An arginine on a loop of the target, a cupin domain-containing protein from a Vulcanimicrobiota bacterium, stood out in a site rich in glycine. Facing it was the second helix of a 68-residue minibinder.

Target sequence: MKHEFREDAFRWDGIEPSGYETGRQDVQGEGHRGVTRHIISGANGEPAAFSVRYFEVAPGGFTRLERHEHIHSVTVLRGRGHAIVGEDVHTIRAFDHIYVSPRTLHQFVNDSTEPLGFLCVVDALRDRPEPATSADIDSLQQNEVTAGHFRL

Starting binder: GVAEDLAFLREVFRRVRSPQERNALRGDLIYALYILKKAYPDRGGRYSRDELIEAYAREVRRYAARQQ

The predicted pose of the binder on its target:
């Protein structure tokens, strides 16, 4: 099965947004803003050990600050922004690669005026993400490297 | 009007001290503009400047109220 990429829409034919923004609108208090998820592999029940997803983060948007046992293998496809990975902050732009190891706190943030889009490969069968705790937030705030860079 | 809204925005920016608060406010303003442009894509390709400034000012005031 081929899903043709449409550059003008920056979308793959037959791949629709799924799951991440339940209700098709941002919900205050969910810890994320302006994020859509598109399942590239597995959208039609394809068997695989992993899932390939495309996430797009709107200008001024951000993913939830969270951790989980499964890893992320992330490749930026468009735009720029920054990622919190553990105690590090990485500026990111198209074609950069970010590996998120098990149980490492992470968040992708788009403070630019253009969409930030990335592929994210994860295990198909995986644990449920855990939002950052109060202790996690305090730690990020006290660390000069990460203070000012995470979003809630 | 516009002059009052700009004065309010300047006051909010003057009060914001930490990098976290400043960067969060910048992100909020960028997102608000994105949503506004998305909501009105076909109104002749233009918004009134005053309407955009007022929308920003409302979002900033609402955000500042949450911070207190």
């Amino acid at each position: 099965m081929k899903h043709e990429f449409r550059e003008d829409a920056f979308r793959w034919d037959g791949i629709e947004p799924s799951g991440y923004e339940t209700g098709r609108q941002d919900v205050q208090g969910e810890g994320h803003r302006g994020v859509t998820r598109h399942i590239i592999s597995g959208a039609n029940g394809e068997p695989a050990a992993f899932s390939v997803r495309y996430f797009e983060v709107a200008p001024g948007g951000f993913t939830r600050l969270e951790r989980h046992e499964h890893i992320h293998s992330v490749t930026v496809l468009r735009g720029r922004g920054h990622a919190i990975v553990g105690e590090d902050v990485h500026t990111i732009r198209a074609f950069d690669h970010i590996y998120v190891s098990p149980r490492t706190l992470h968040q992708f943030v788009n403070d630019s005026t253009e969409p930030l889009g990335f592929l994210c490969v994860v295990d198909a069968l995986r644990d449920r993400p855990e939002p950052a705790t109060s202790a996690d937030i305090d730690s990020l705030q006290q660390n000069e490297v990460t203070a000012g860079h995470f979003r809630l | 009007g516009v002059a009052e809204d700009l004065a309010f925005l300047r006051e909010v920016f003057r009060r914001v001290r930490s990098p976290q608060e400043r960067n969060a406010l910048r992100g909020d303003l960028i997102y608000a503009l994105y949503i506004l442009k998305k909501a009105y894509p076909d109104r002749g390709g233009r918004y009134s400047r005053d309407e955009l400034i007022e929308a920003y000012a409302r979002e900033v005031r609402r955000y500042a109220a949450r911070q207190q």

All structures here were predicted, and every verdict on binding was computed from them rather than measured. Each variant was built on the current lead, the best design up to that point, and compared with it.

## Variant 1: Ile30Glu

The binder's Ile30, on helix 2, lay against the target's Pro59, Gly60 and Thr113. With glutamate there, the predicted effect was strongly negative, and the binder could not be placed reliably. Burying a carboxylate against this uncharged patch probably cost water contacts that nothing replaced.

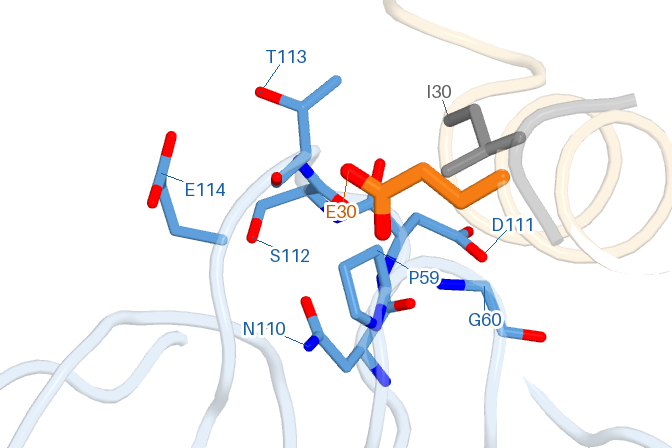
Ile30Glu overlaid on the earlier pose, with the old side chain gray, the new one orange and target residues, including Pro59, Gly60 and Thr113, blue. The close-ups each come from a single predicted structure, whose polar contacts are dashed; a bond that most other predictions lack is treated as absent in the text.

## Variant 2: Tyr31Asp

Next along the helix, Tyr31 covered the target's Arg33, Gly34 and Gly60. Tyr31Asp came out far behind in the prediction, with no dependable pose. Glycines leave the backbone exposed for a flat ring to rest on, and a short, charged aspartate was probably a poor substitute.

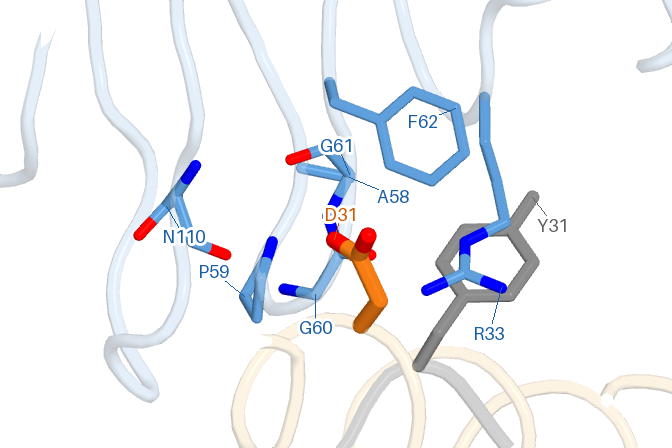
Tyr31Asp on the earlier pose, near target Arg33 and Gly60.

## Variant 3: Gln20Arg and Asn23Asp

Earlier in helix 2, Gln20 touched the target's Phe150 and hydrogen-bonded to its backbone, while Asn23 bonded to the backbone of target Gly148. Mutating both made the modelled interaction weaker and its geometry uncertain. Lost hydrogen bonds may have been responsible, but the two effects could not be separated.

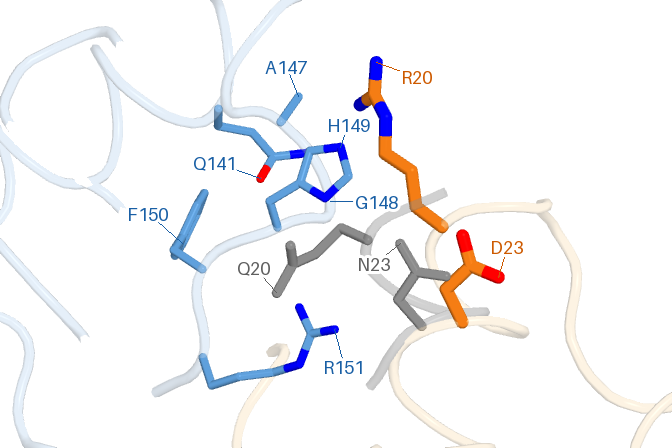
Gln20Arg and Asn23Asp beside target Gly148, Phe150 and Arg151.

## Variant 4: Tyr34Asp and Arg66Leu

The binder's Tyr34, on helix 2, rested on the target's Ala58 and Pro59, whereas Arg66, on helix 3, had no regular partner. This variant was expected to be a much weaker binder, and its position was unresolved. Aromatic rings stack well on proline, making the lost tyrosine the likelier cause, though the pair could not prove it.

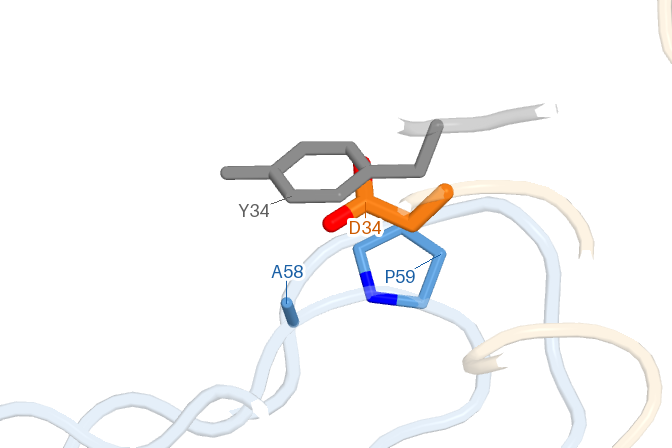
Tyr34Asp on the earlier pose, with target Ala58 and Pro59.

## Variant 5: Ala24Leu and Tyr31Ile

On helix 2, Ala24 only grazed the target's Arg151, while Tyr31 lay across target Arg33, Gly34 and Gly60. Together the mutations were predicted to be very harmful, and no trustworthy complex emerged. Branched isoleucine may have failed to mimic a flat ring, or leucine may have crowded the interface.

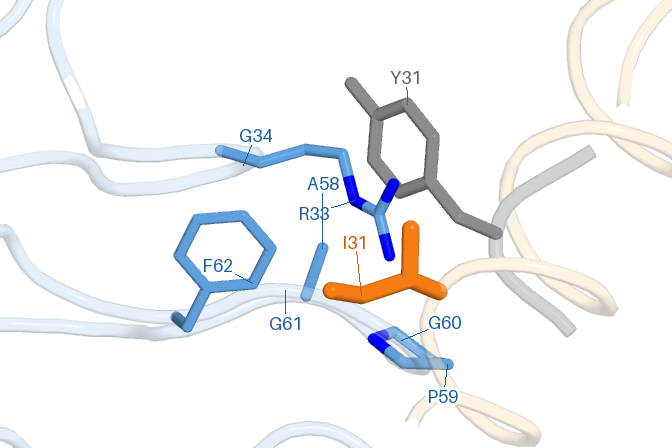
Tyr31Ile on the earlier pose, facing target Arg33, Gly34 and Gly60.

## Variant 6: Tyr31His

This mutation put a smaller ring where the binder's tyrosine met target Arg33, Gly34 and Gly60. It came out behind in the prediction, without a settled pose. The loss was milder than with aspartate, suggesting that histidine supplied part of the flat surface that tyrosine had offered.

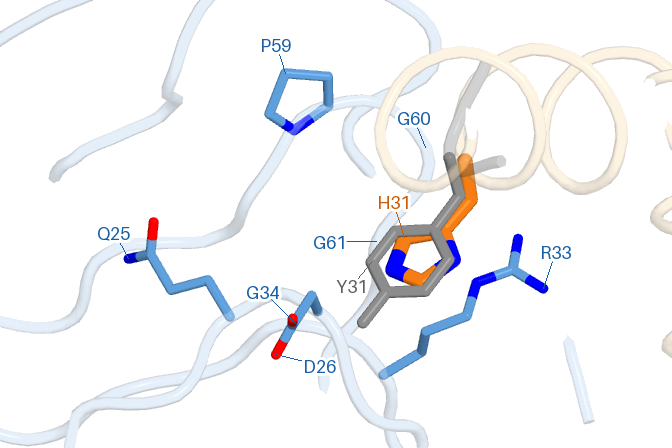
Tyr31His with target Arg33, Gly34 and Gly60.

## Variant 7: Gly27Glu

The backbone of Gly27, in the binder's helix 2, formed a hydrogen bond with the target's Arg33. Glutamate made the modelled interaction much weaker and left the docking uncertain. An acid near arginine can look attractive, but the helix probably approached too closely here to fit such a side chain.

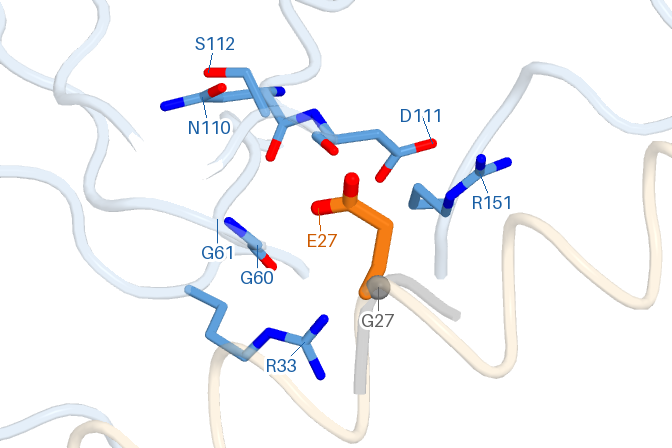
Gly27Glu on the earlier pose, among target Arg33, Gly60 and Asp111.

## Variant 8: Tyr34Ala

Tyr34Ala trimmed away the binder ring that sat on the target's Ala58 and Pro59. The predicted effect was sharply negative, and no clear pose remained. Since no charge was added and nothing else changed, the ring's own packing appeared to matter.

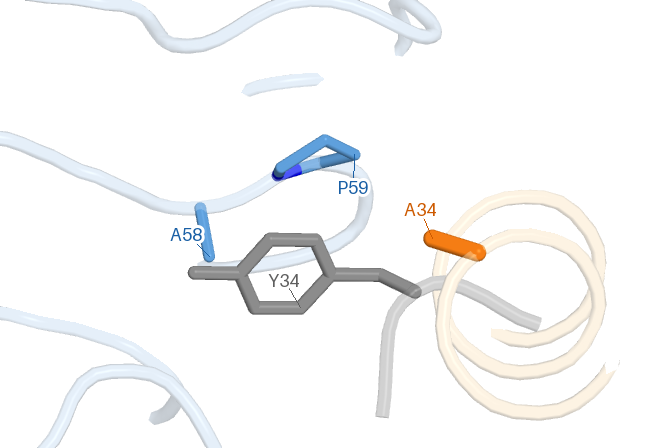
Tyr34Ala opposite target Ala58 and Pro59.

## Variant 9: Gln20Glu and Glu51Asp

The binder's Gln20 hydrogen-bonded to the backbone of target Phe150, while Glu51, on helix 3, made no lasting contact. The double mutant was expected to be a weaker binder, and its placement was doubtful. Unlike glutamine, charged glutamate cannot donate a side-chain hydrogen bond, a plausible cause, although Glu51Asp could have contributed.

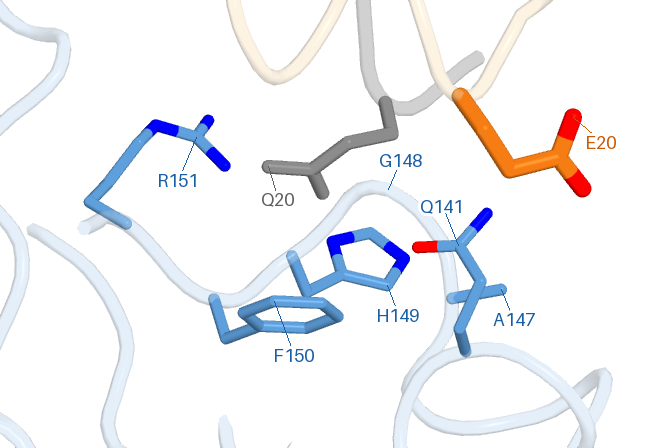
Gln20Glu on the earlier pose, near target Gly148 and Phe150.

## Variant 10: Ile30Tyr

A large ring replaced the binder isoleucine that touched target Pro59, Gly60 and Thr113. Ile30Tyr was predicted to be harmful, though less so than glutamate, and gave no reliable contacts. The spot seemed to suit a compact, nonpolar side chain.

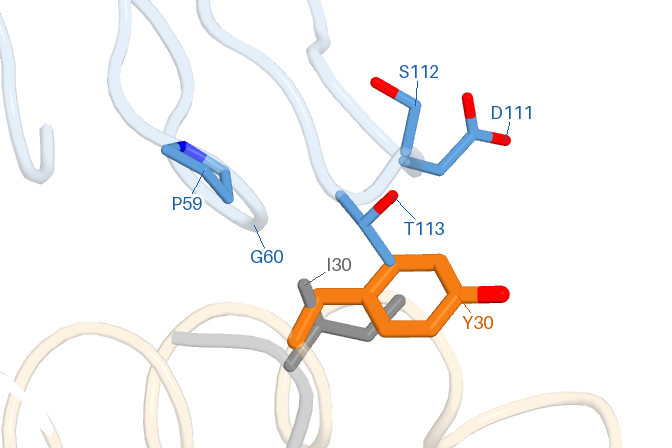
Ile30Tyr beside target Pro59, Gly60 and Thr113.

## Variant 11: Asn23Lys

The binder's Asn23, hydrogen-bonded to the backbone of target Gly148, was now mutated alone. The modelled interaction got weaker, and the pose became uncertain. Lysine was probably too long to reproduce the bond, and its charge may have been unwelcome near the target's Arg151.

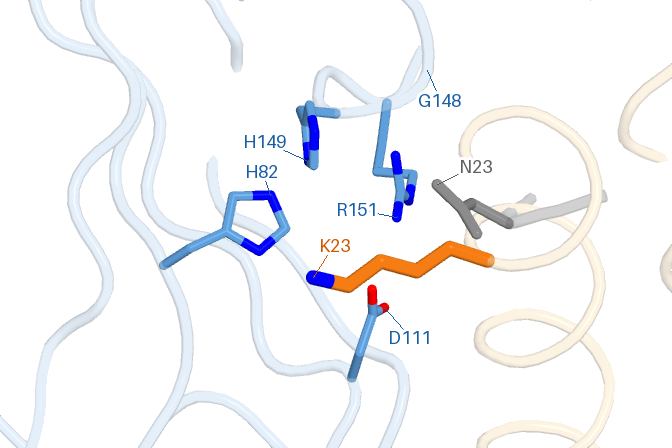
Asn23Lys with target Asp111, Gly148 and Arg151.

## Variant 12: Gln20His

Histidine replaced the binder glutamine that contacted target Phe150 and its backbone. This variant came out far ahead in the prediction and displaced the starting design as the current lead. His20 leaned on the target's Gly148, and on binder helix 3, Glu59 gained a salt bridge to target Arg33 while Arg66 reached target Leu152. The ring may have seated the binder in a way that brought another helix into play.

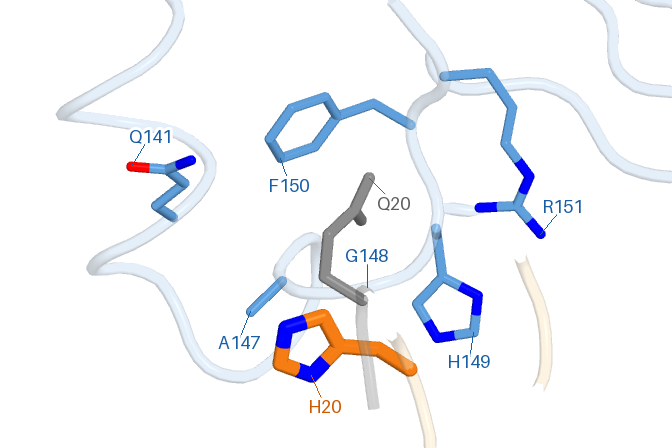
Gln20His near target Ala147, Gly148 and Phe150.

## Variant 13: Tyr34Met and Arg62Leu

The binder's Tyr34 covered target Ala58 and Pro59, and Arg62, on helix 3, just brushed target Gln25. Changing both had a strongly negative predicted effect, with no well-defined complex. This fitted a need for the ring at position 34, although Arg62Leu may have shared the blame.

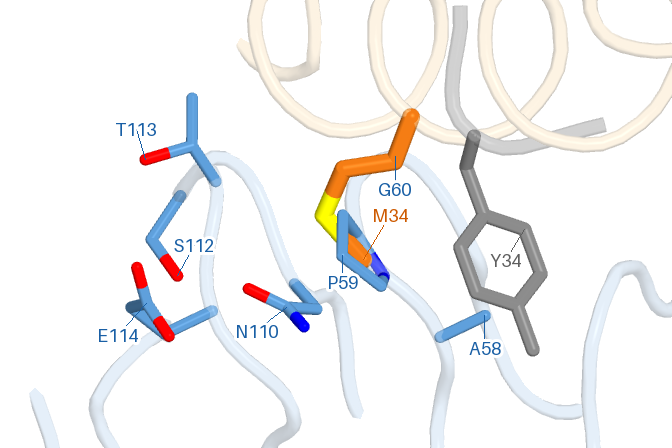
Tyr34Met on the earlier pose, by target Ala58 and Pro59.

## Variant 14: Ile35Gln and Tyr63Met

Ile35, on binder helix 2, had no consistent target contact, and Tyr63, on helix 3, hardly reached the target's Leu152. The modelled interaction got stronger, so both mutations joined the current lead. Met63 settled against target Arg33 and Phe62, and binder Arg66 gained a hydrogen bond to the backbone of target His32. Gln35 remained without a partner, so the flexible methionine offered the likelier explanation, but neither mutation was tested alone.

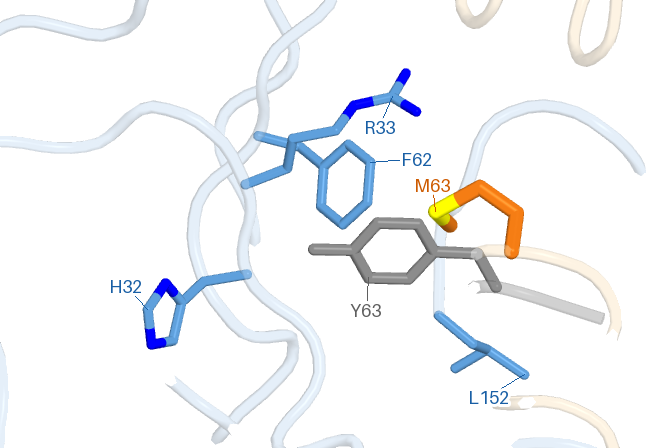
Tyr63Met among target His32, Arg33, Phe62 and Leu152.

## Variant 15: Asp28Tyr

Asp28, on binder helix 2, formed a salt bridge with the target's Arg33. Asp28Tyr was predicted to be very harmful, and the binder lost its defined position. Tyrosine removed the complementary charge and added bulk, either of which could have disturbed the arrangement around the arginine.

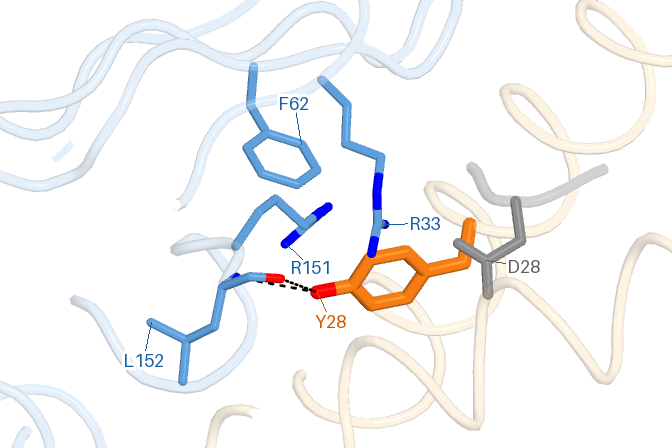
Asp28Tyr near target Arg33, Phe62 and Arg151.

## Variant 16: His20Phe

In the current lead, His20 touched target Gly148 and also hydrogen-bonded to the backbone of target Ala147. His20Phe was predicted to be helpful and was carried forward. Phe20 nestled against the target's Phe150 and Leu152, and binder Asn23 regained its bond to target Gly148, while binder Ile30 lost touch with target Thr113. Covering two hydrophobic side chains apparently outweighed the hydrogen bond that histidine had made.

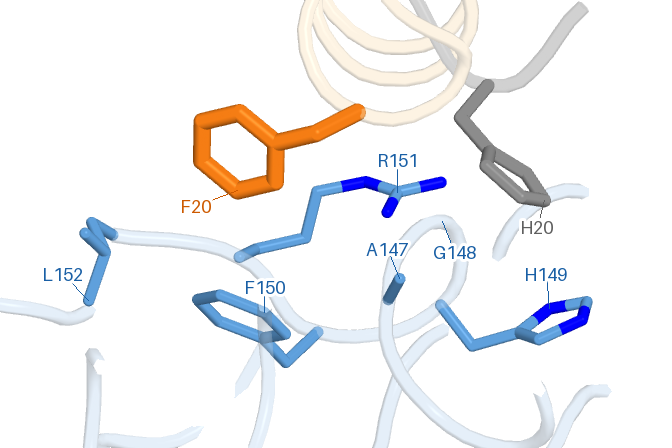
His20Phe with target Ala147, Gly148, Phe150 and Leu152.

## Variant 17: Phe20Leu

Leucine, also hydrophobic, replaced the binder ring lying on target Phe150 and Leu152. The variant was expected to be a much weaker binder. Leu20 found no stable contact, and although binder Ile30 recovered target Thr113, the hydrogen bonds from binder Asn23 and Arg26 to the backbones of target Gly148 and Asp111 disappeared. A ring's shape and reach seemed to count for more than hydrophobicity alone.

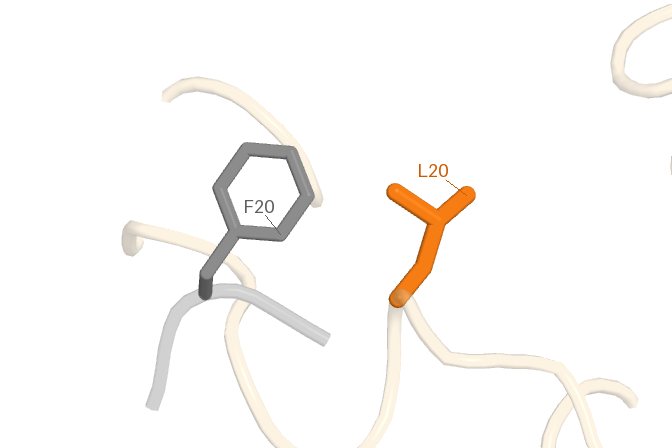
Phe20Leu, with the old binder laid onto the new pose.

## Variant 18: Asp28Leu and Tyr31His

Both binder residues engaged the target's Arg33, Asp28 through its charge and Tyr31 through a ring that also covered target Gly34 and Gly60. The pair came out far behind in the prediction, with no credible pose. Tyr31His alone had been unfavorable in the starting design, and losing the salt bridge probably deepened the damage.

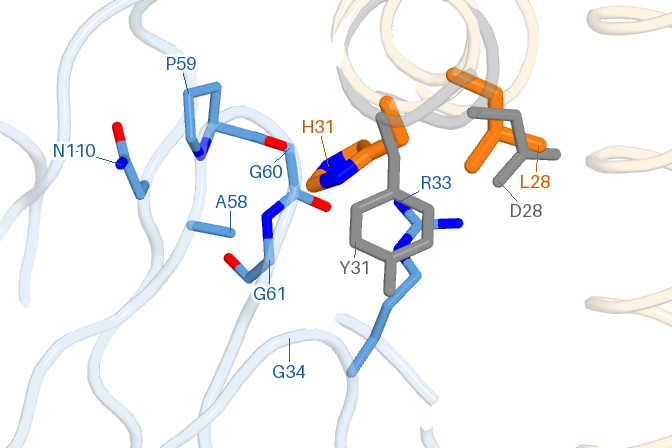
Asp28Leu and Tyr31His on the earlier pose, around target Arg33, Gly34 and Gly60.

## The resulting design

The best design overall was variant 16, which differed from the start by Gln20Phe, Ile35Gln and Tyr63Met and was predicted to bind far more strongly.

Final binder: GVAEDLAFLREVFRRVRSPFERNALRGDLIYALYQLKKAYPDRGGRYSRDELIEAYAREVRRMAARQQ

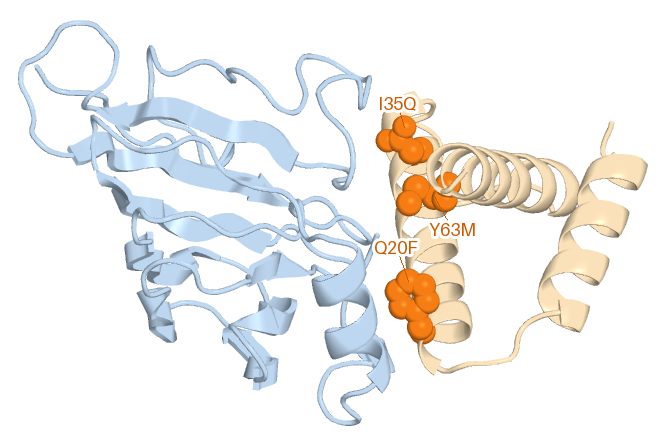
The whole final complex, with the target pale blue, the binder pale orange and the side chains that differ from the start as orange spheres.

## What the target wanted

The predictions favored a binder that surrounded the target's Arg33, with acids at positions 28 and 59, tyrosine at 31 and glycine at 27 for a close backbone approach. Methionine at 63 added to that enclosure, though its benefit was seen only alongside Gln35.

Along binder helix 2, they favored a compact hydrophobic Ile30 against target Pro59 and Gly60, and an aromatic Tyr34 over target Ala58 and Pro59. Near the target's C-terminus, they preferred a ring at binder position 20, with phenylalanine the best of those tried, and the short amide of Asn23 for backbone hydrogen bonding.

The changes to avoid, by the same predictions, were new charges at binder positions 23, 27, 30 and 31, and probably 20, along with shrinking either helix 2 interface tyrosine, putting a large ring at 30, replacing the ring at 20 with leucine, or giving up the Asp28 salt bridge.